The starting design was a 113-residue nanobody (VHH), modelled against a putative Zn-dependent peptidase from Candidatus Hepatoplasma crinochetorum, possibly a single domain of that protein. It lay across a surface of helices, strands and loops, touching it with CDR2, CDR3 and the framework.

Target sequence: MENFRRIFMSKNSLILLAKGDVEIAAQIFNYEQIREIRADLKKFEVKILMNYDESYYRVFSVNPKDQTEEELKKAEDEIIKFHANLVNASMKLTPDEVKKIQKLQKEQREQ

Starting nanobody sequence: DVQLQASGGGSVQAGGSLRLSCVASQNISSIEAMGWYRQVPGSQRERVALIYGSIPFYAGSVEGRFTISRDNAKNSIYLQMNNLKPEDSAVYYCRAQTSGFYWGQGTQVTVSS

Structure prediction before any mutation:
Amino acid sequence: MENFRRIFMSKNSLILLAKGDVEIAAQIFNYEQIREIRADLKKFEVKILMNYDESYYRVFSVNPKDQTEEELKKAEDEIIKFHANLVNASMKLTPDEVKKIQKLQKEQREQ
Amino acid sequence: DVQLQASGGGSVQAGGSLRLSCVASQNISSIEAMGWYRQVPGSQRERVALIYGSIPFYAGSVEGRFTISRDNAKNSIYLQMNNLKPEDSAVYYCRAQTSGFYWGQGTQVTVSS
Repeated sequence: MENFRRIFMSKNSLILLAKGDVEIAAQIFNYEQIREIRADLKKFEVKILMNYDESYYRVFSVNPKDQTEEELKKAEDEIIKFHANLVNASMKLTPDEVKKIQKLQKEQREQ
Repeated sequence: DVQLQASGGGSVQAGGSLRLSCVASQNISSIEAMGWYRQVPGSQRERVALIYGSIPFYAGSVEGRFTISRDNAKNSIYLQMNNLKPEDSAVYYCRAQTSGFYWGQGTQVTVSS
């Protein structure tokens, strides 16, 4: 069996599944307990801070294929997208509500 | 850190109204999203209403009966709750999203038939 890592944003929790050679491990982060969601665009990581812990958990990362501007921009865009999705999920916004916010924010920038 | 103080809960008969208030310790003009969530014992907190900038969003079960509003001058958000039903009984919490996520203390709403 292949090892894998899966990430799910459920109704109430971020769920990280990892399958090793012997077992499947799950980490579950309840949105009610998330204190901070941080994107690091230099390291291409998303980290969270939980109310009950002083340390950040890395929950998403991207390895760019090379150091070209194109590949670095793709990695940055993936980090920005994941961060925004997690922030919206933790506020329990629906995909349709997120689209409405994005449309109105775009209109505000155009004044 | 943002501190939030929720108030306005109480007991009312079905069909009645209540207005919840949530006062922030900081100027809320810089707070992108604020909202109201409710919880009954044994359940997760459920989003009732959210105001993102000036744009309101509601859970389907309260749409048309509840109104969220924002008053930046008073550093407050409000939840006007009309035509209350027994199923609206819960502890109501306000939440602010800034660089971090912050909760207020709960305020109990009890609706009797």

With each chain numbered sequentially, the binder's CDR2 residues Leu50, Tyr52, Ile55 and Phe57 covered target Leu93, Glu97, Ile101 and Leu104. In CDR3, Gln97 and Phe101 rested on target Val87, while Arg95 hydrogen-bonded to the target's backbone. Framework residues Tyr37, Arg45, Arg47 and Trp103 added further hydrogen bonds.

All structures and outcomes here were computed, and none was confirmed by experiment. Each design carried one substitution in the binder and was compared with the baseline, the best design up to that point.

## Design 1: position 101

With p.Phe101Glu in CDR3, predicted affinity fell sharply. Phe101 had packed against target Ile37 and Val87 and shared a backbone hydrogen bond with target Arg35. The variant could not be placed reliably, probably because a carboxylate is costly to bury among hydrocarbon side chains.

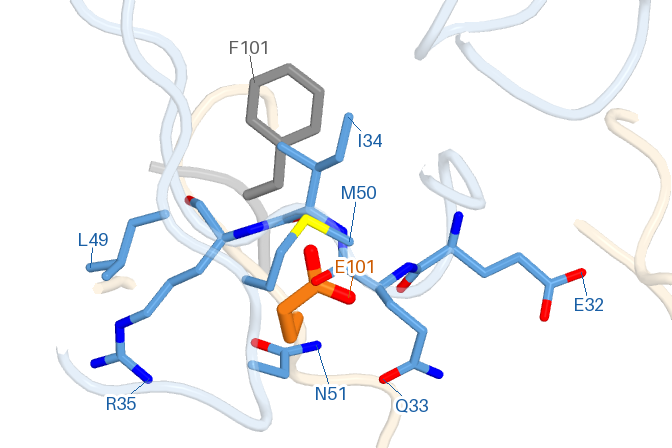
The p.Phe101Glu variant is laid onto the earlier pose near target Ile34 and Arg35, with the old side chain gray, the new one orange and target residues blue. Dashes in these pictures mark polar contacts in a single prediction; some don't hold up in repeat predictions, and the text doesn't count them.

## Design 2: position 32

The CDR1 substitution p.Glu32Tyr made the nanobody far less likely to bind, by the model. The binder's Glu32 had made no consistent contact with the target, yet the variant had no dependable binding pose. The contacts did not explain this loss.

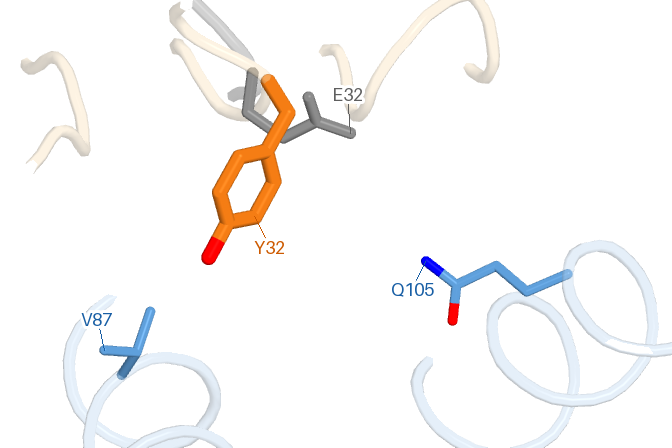
The p.Glu32Tyr substitution is shown with target Val87 and Gln105.

## Design 3: position 99

Predicted affinity increased with p.Ser99Gly in CDR3. Serine and glycine alike only grazed target Glu36, so the contacts offered no reason for the gain. Gly99 was carried into the baseline.

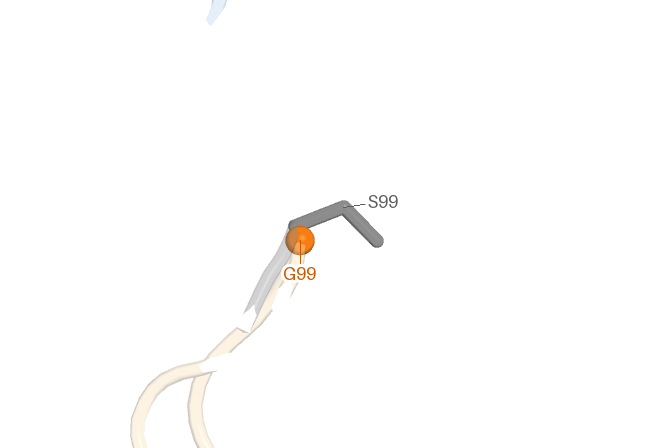
The p.Ser99Gly substitution is shown, with no target residue near enough to draw.

## Design 4: position 95

A design carrying p.Arg95Tyr in CDR3 was greatly inferior by the score. Arg95 had hydrogen-bonded to the backbone of target Tyr31 and Ser90, and without it the model found no convincing arrangement. Arginine's flexible chain and guanidinium group can reach several carbonyl oxygens at once, which a rigid phenol probably could not imitate.

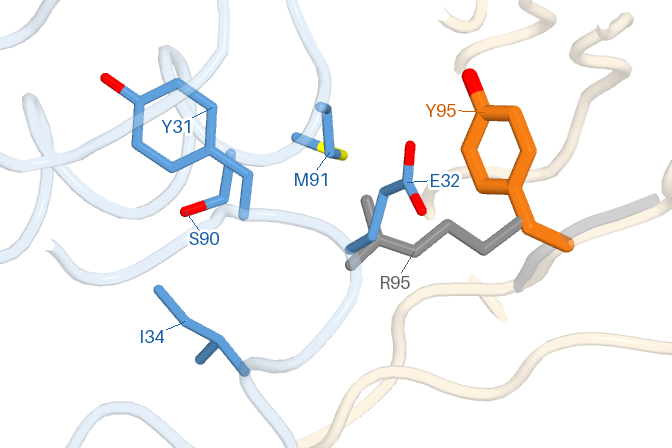
The p.Arg95Tyr variant is laid onto the earlier pose near target Tyr31 and Ser90.

## Design 5: position 97

After p.Gln97Tyr in CDR3, predicted affinity rose markedly. Glutamine had packed on target Val87 and Met91. Tyrosine kept only the Val87 contact, while the binder's Asp1 gained a salt bridge to target Arg35. A broad ring may have suited this nonpolar helix face better than an amide, though the salt bridge could also have contributed. Tyr97 joined the baseline.

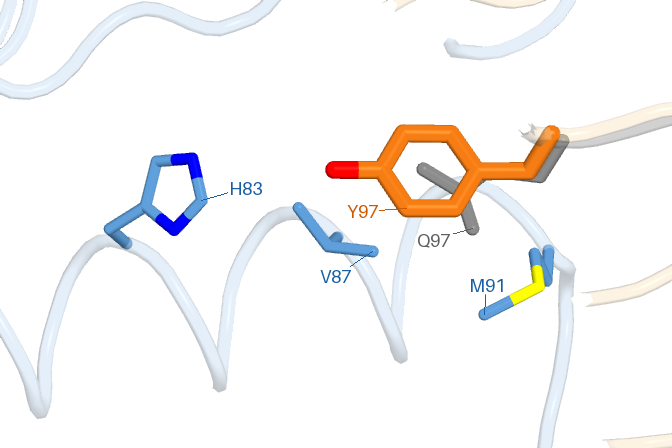
The p.Gln97Tyr substitution is shown with target His83, Val87 and Met91.

## Design 6: position 99

The CDR3 substitution p.Gly99Asp left predicted affinity about level. Aspartate, like glycine, scarcely reached target Glu36. Elsewhere, binder Arg95 exchanged its backbone partner Ser90 for target Glu32 and Ile34, and Arg47 gained packing on target Leu93. Binder Tyr97 and Phe101 lost touch with target Val87 and Ser90, respectively. These shifts may have cancelled out, and Gly99 stayed.

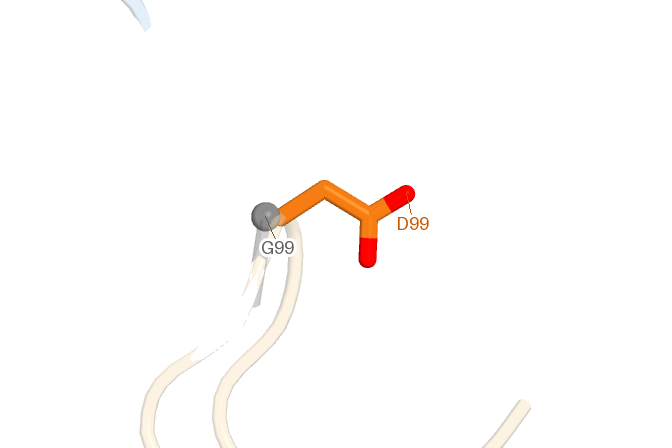
The p.Gly99Asp substitution is shown, with no target residue within drawing range.

## Design 7: position 57

Introducing p.Phe57Asp in CDR2 decreased predicted affinity steeply. The ring had lain against target Glu97, Lys100 and Ile101, and no trustworthy pose emerged without it. Aspartate probably both removed nonpolar cover and brought a negative charge close to target Glu97.

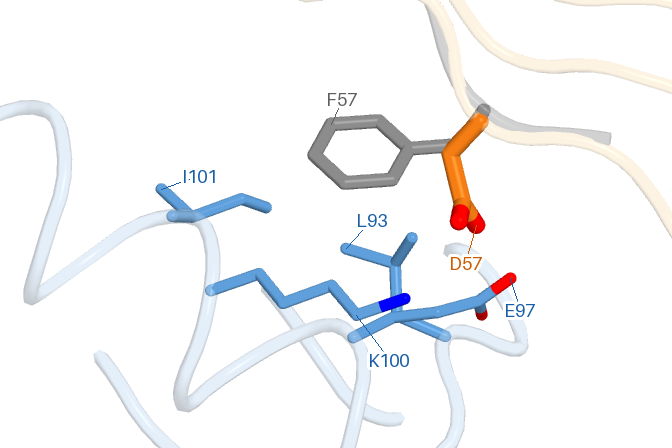
The p.Phe57Asp variant is laid onto the earlier pose near target Leu93, Glu97, Lys100 and Ile101.

## Design 8: position 55

With p.Ile55Phe in CDR2, the nanobody was about as likely to bind, by the model. Both side chains packed on target Leu104, and the larger ring found no additional partner. The baseline kept isoleucine.

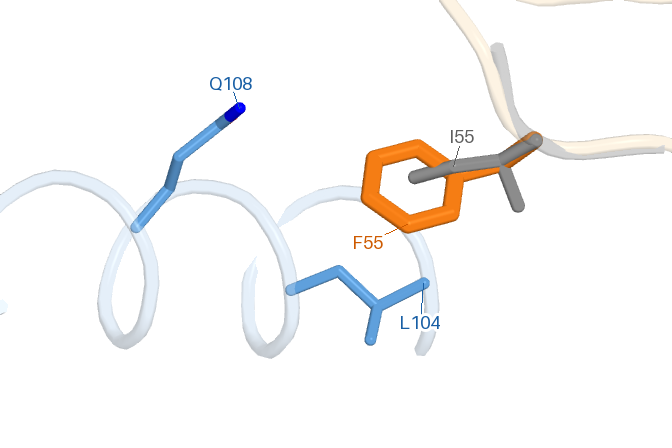
The p.Ile55Phe substitution is shown with target Leu104 and Gln108.

## Design 9: position 33

The p.Ala33Met design, altered in CDR1, was superior by the score. Methionine packed on target Met91, as alanine had. Binder Arg95 and Tyr97 also came to rest on Met91, while Tyr52 left it. The longer, flexible side chain plausibly filled space and tightened the cluster around this target methionine. Met33 was added to the baseline.

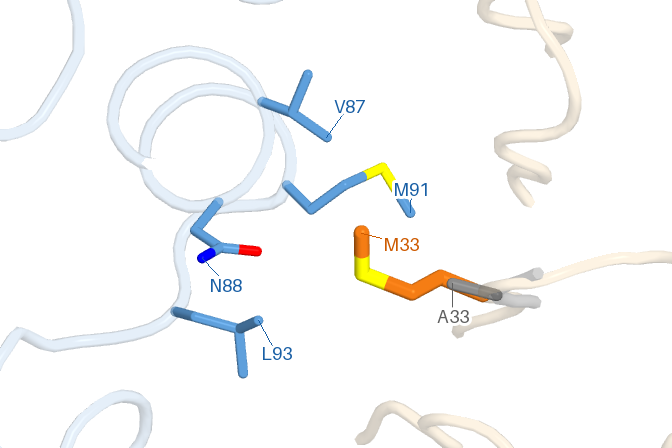
The p.Ala33Met substitution is shown with target Val87, Asn88, Met91 and Leu93.

## Design 10: position 97

Predicted affinity decreased with p.Tyr97Leu in CDR3. Tyrosine had by then spanned target Val87 and Met91, whereas leucine reached only Met91. Target Leu93 also lost contact with binder Phe57 and gained it with Met33. Nonpolar character alone seemed insufficient here, and Tyr97 was retained.

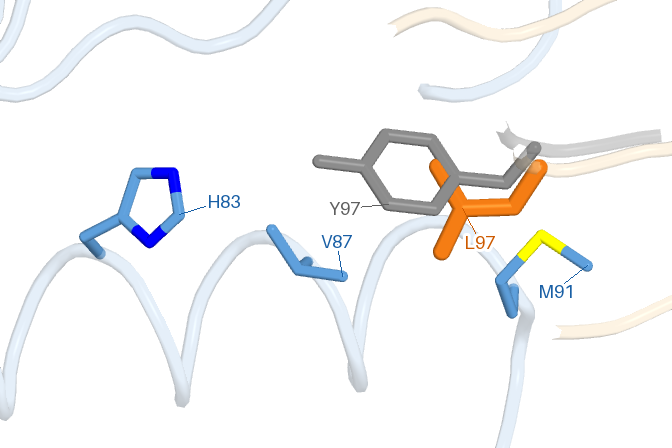
The p.Tyr97Leu substitution is shown with target His83, Val87 and Met91.

## Design 11: position 55

On the baseline containing Met33, p.Ile55Phe produced no appreciable change in predicted affinity. Phenylalanine took over isoleucine's contact with target Leu104, while binder Phe57 slipped off target Leu93. Extra bulk again brought no advantage and was not adopted.

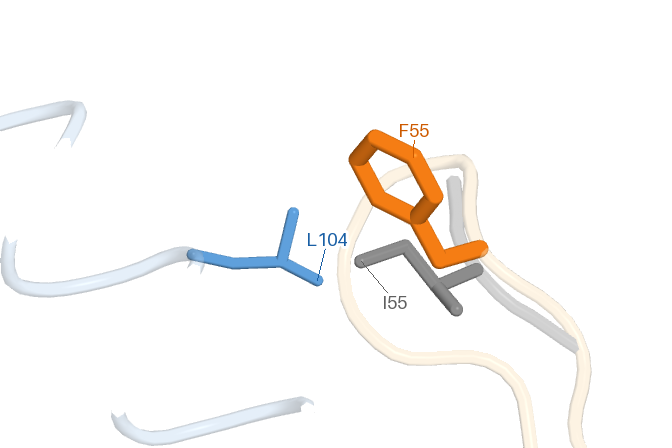
The p.Ile55Phe substitution is shown beside target Leu104.

## Design 12: position 101

By the model, p.Phe101Gln made the design much less likely to bind. Phe101 had packed among target Ile34, Ile37, Val87, Ser90 and Met91. Glutamine preserved the backbone bond to target Arg35 and hydrogen-bonded to Ser90, but gave up that packing. Binder Tyr37, Phe57 and Arg95 also lost contacts, although Arg45 gained a salt bridge to target Glu32. The new polar interactions apparently could not repay the loss of a buried ring.

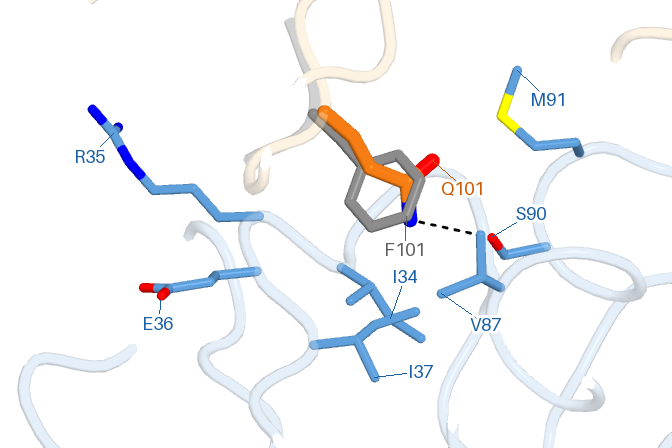
The p.Phe101Gln substitution is shown with target Ile34, Arg35, Ile37, Val87, Ser90 and Met91.

## Design 13: position 54

The p.Ser54Glu design, changed in CDR2, was comparable to the baseline by the score. Neither residue held a lasting contact with the target, so the added charge presumably had little to act on. Ser54 remained.

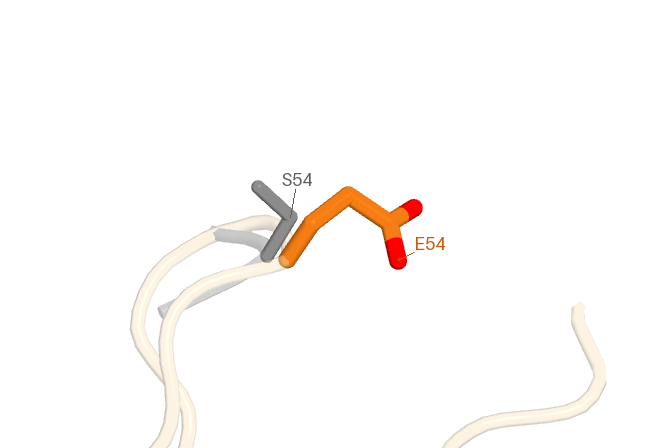
The p.Ser54Glu substitution is shown, with no target residue close enough to appear.

## Design 14: position 101

For p.Phe101Tyr, predicted affinity fell a long way. Tyrosine retained most of the packing and the backbone bond to target Arg35. It added packing on Arg35 and a hydrogen bond to target Ser90, but lost target Val87. Together with the glutamate and glutamine results, this suggested a pocket that tolerated polar groups poorly, even a single hydroxyl.

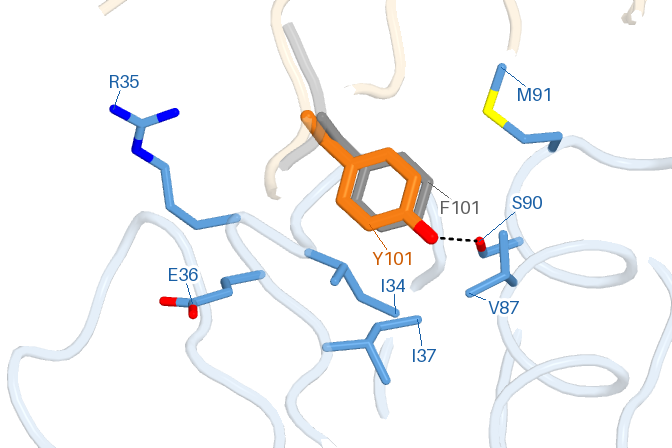
The p.Phe101Tyr substitution is shown with target Ile34, Arg35, Ile37, Val87, Ser90 and Met91.

## Design 15: position 97

Substitution p.Tyr97Asn gave a design that was far inferior by the score. Asparagine only brushed target Val87 and Met91, where tyrosine had packed. The salt bridge from binder Asp1 to target Arg35 disappeared, though Arg95 gained a bond to the backbone of target Ile34. A short amide probably left the helix face poorly covered.

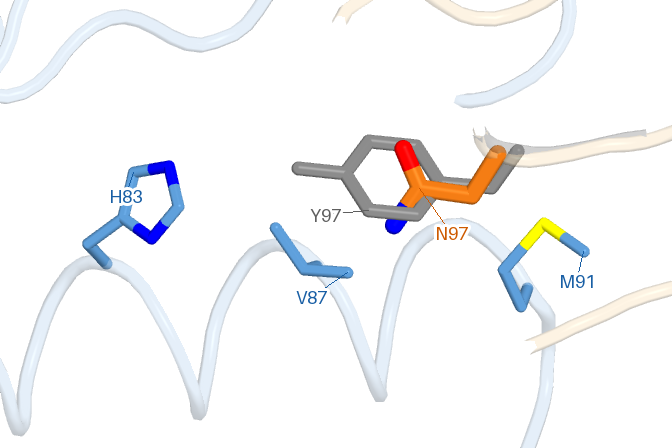
The p.Tyr97Asn substitution is shown with target His83, Val87 and Met91.

## Design 16: position 55

Predicted affinity held steady with p.Ile55Val. Valine still packed on target Leu104, while binder Tyr52 gained contact with that leucine and a hydrogen bond to target Gln108. The site seemed to accept nonpolar side chains of quite different sizes, and Ile55 was kept.

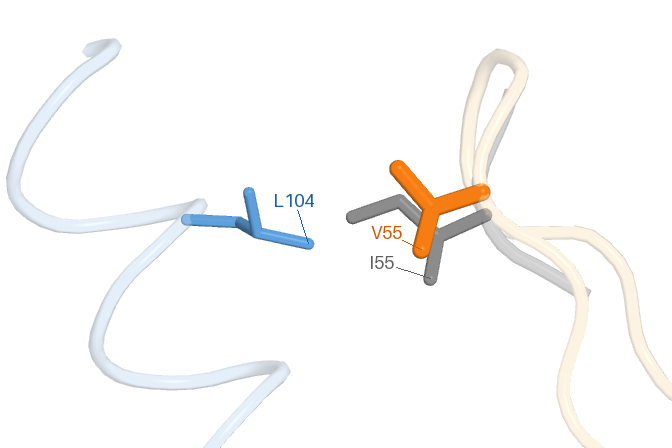
The p.Ile55Val substitution is shown beside target Leu104.

## Design 17: position 97

With p.Tyr97Pro, predicted affinity decreased greatly. Proline still packed on target Val87 and Met91, but binder Asp1 lost its salt bridge and Gln44 parted from target Asn12 and Asn30. New contacts from binder Met33, Arg45 and Arg95 did not compensate. Proline offers less surface than tyrosine and restricts the backbone, which may have shifted CDR3.

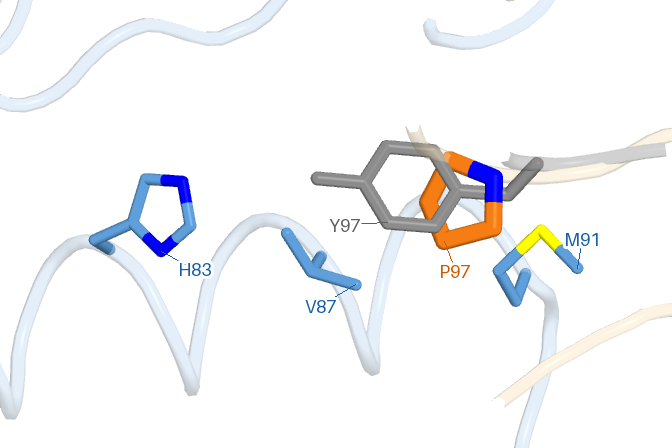
The p.Tyr97Pro substitution is shown with target His83, Val87 and Met91.

## The final design and what the target favored

Design 9 was the best overall, combining p.Ser99Gly, p.Gln97Tyr and p.Ala33Met. Its predicted affinity was far above that of the starting nanobody, and its interface was modelled with confidence.

Final nanobody sequence: DVQLQASGGGSVQAGGSLRLSCVASQNISSIEMMGWYRQVPGSQRERVALIYGSIPFYAGSVEGRFTISRDNAKNSIYLQMNNLKPEDSAVYYCRAYTGGFYWGQGTQVTVSS

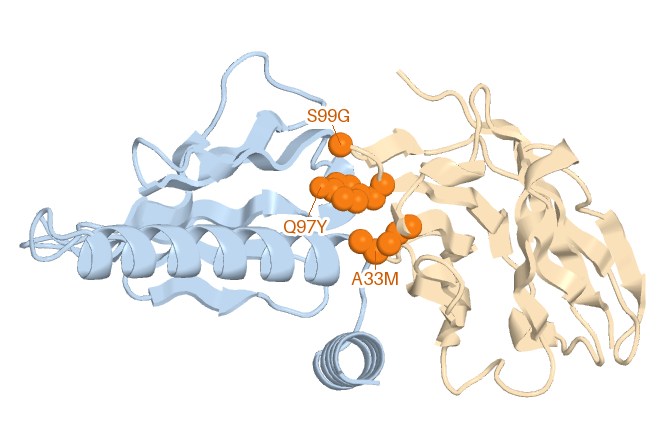
The final complex is shown with the target pale blue, the binder pale orange and the side chains that differ from the start as orange spheres.

The predictions favored close nonpolar packing around target Val87 and Met91. That meant phenylalanine at binder position 101, reaching also to target Ile34 and Ile37, a broad tyrosine ring at 97, and methionine rather than alanine at 33. They also favored keeping Phe57 over target Leu93, Glu97 and Ile101, and Arg95 as a hydrogen-bond donor to the target's backbone. The framework contacts persisted in the final design but were not tested by substitution.

Binder position 55 accepted each nonpolar residue tried, and 54 tolerated a negative charge. At 99, glycine was preferred to serine, and aspartate did about as well as glycine.

The changes to avoid, by these predictions, were polar or charged groups at 101, even tyrosine's hydroxyl; leucine, asparagine, proline or a return to glutamine at 97; aspartate at 57; and tyrosine at 95 or 32. Above all, a new hydrogen bond did not make up for disturbed packing at position 101.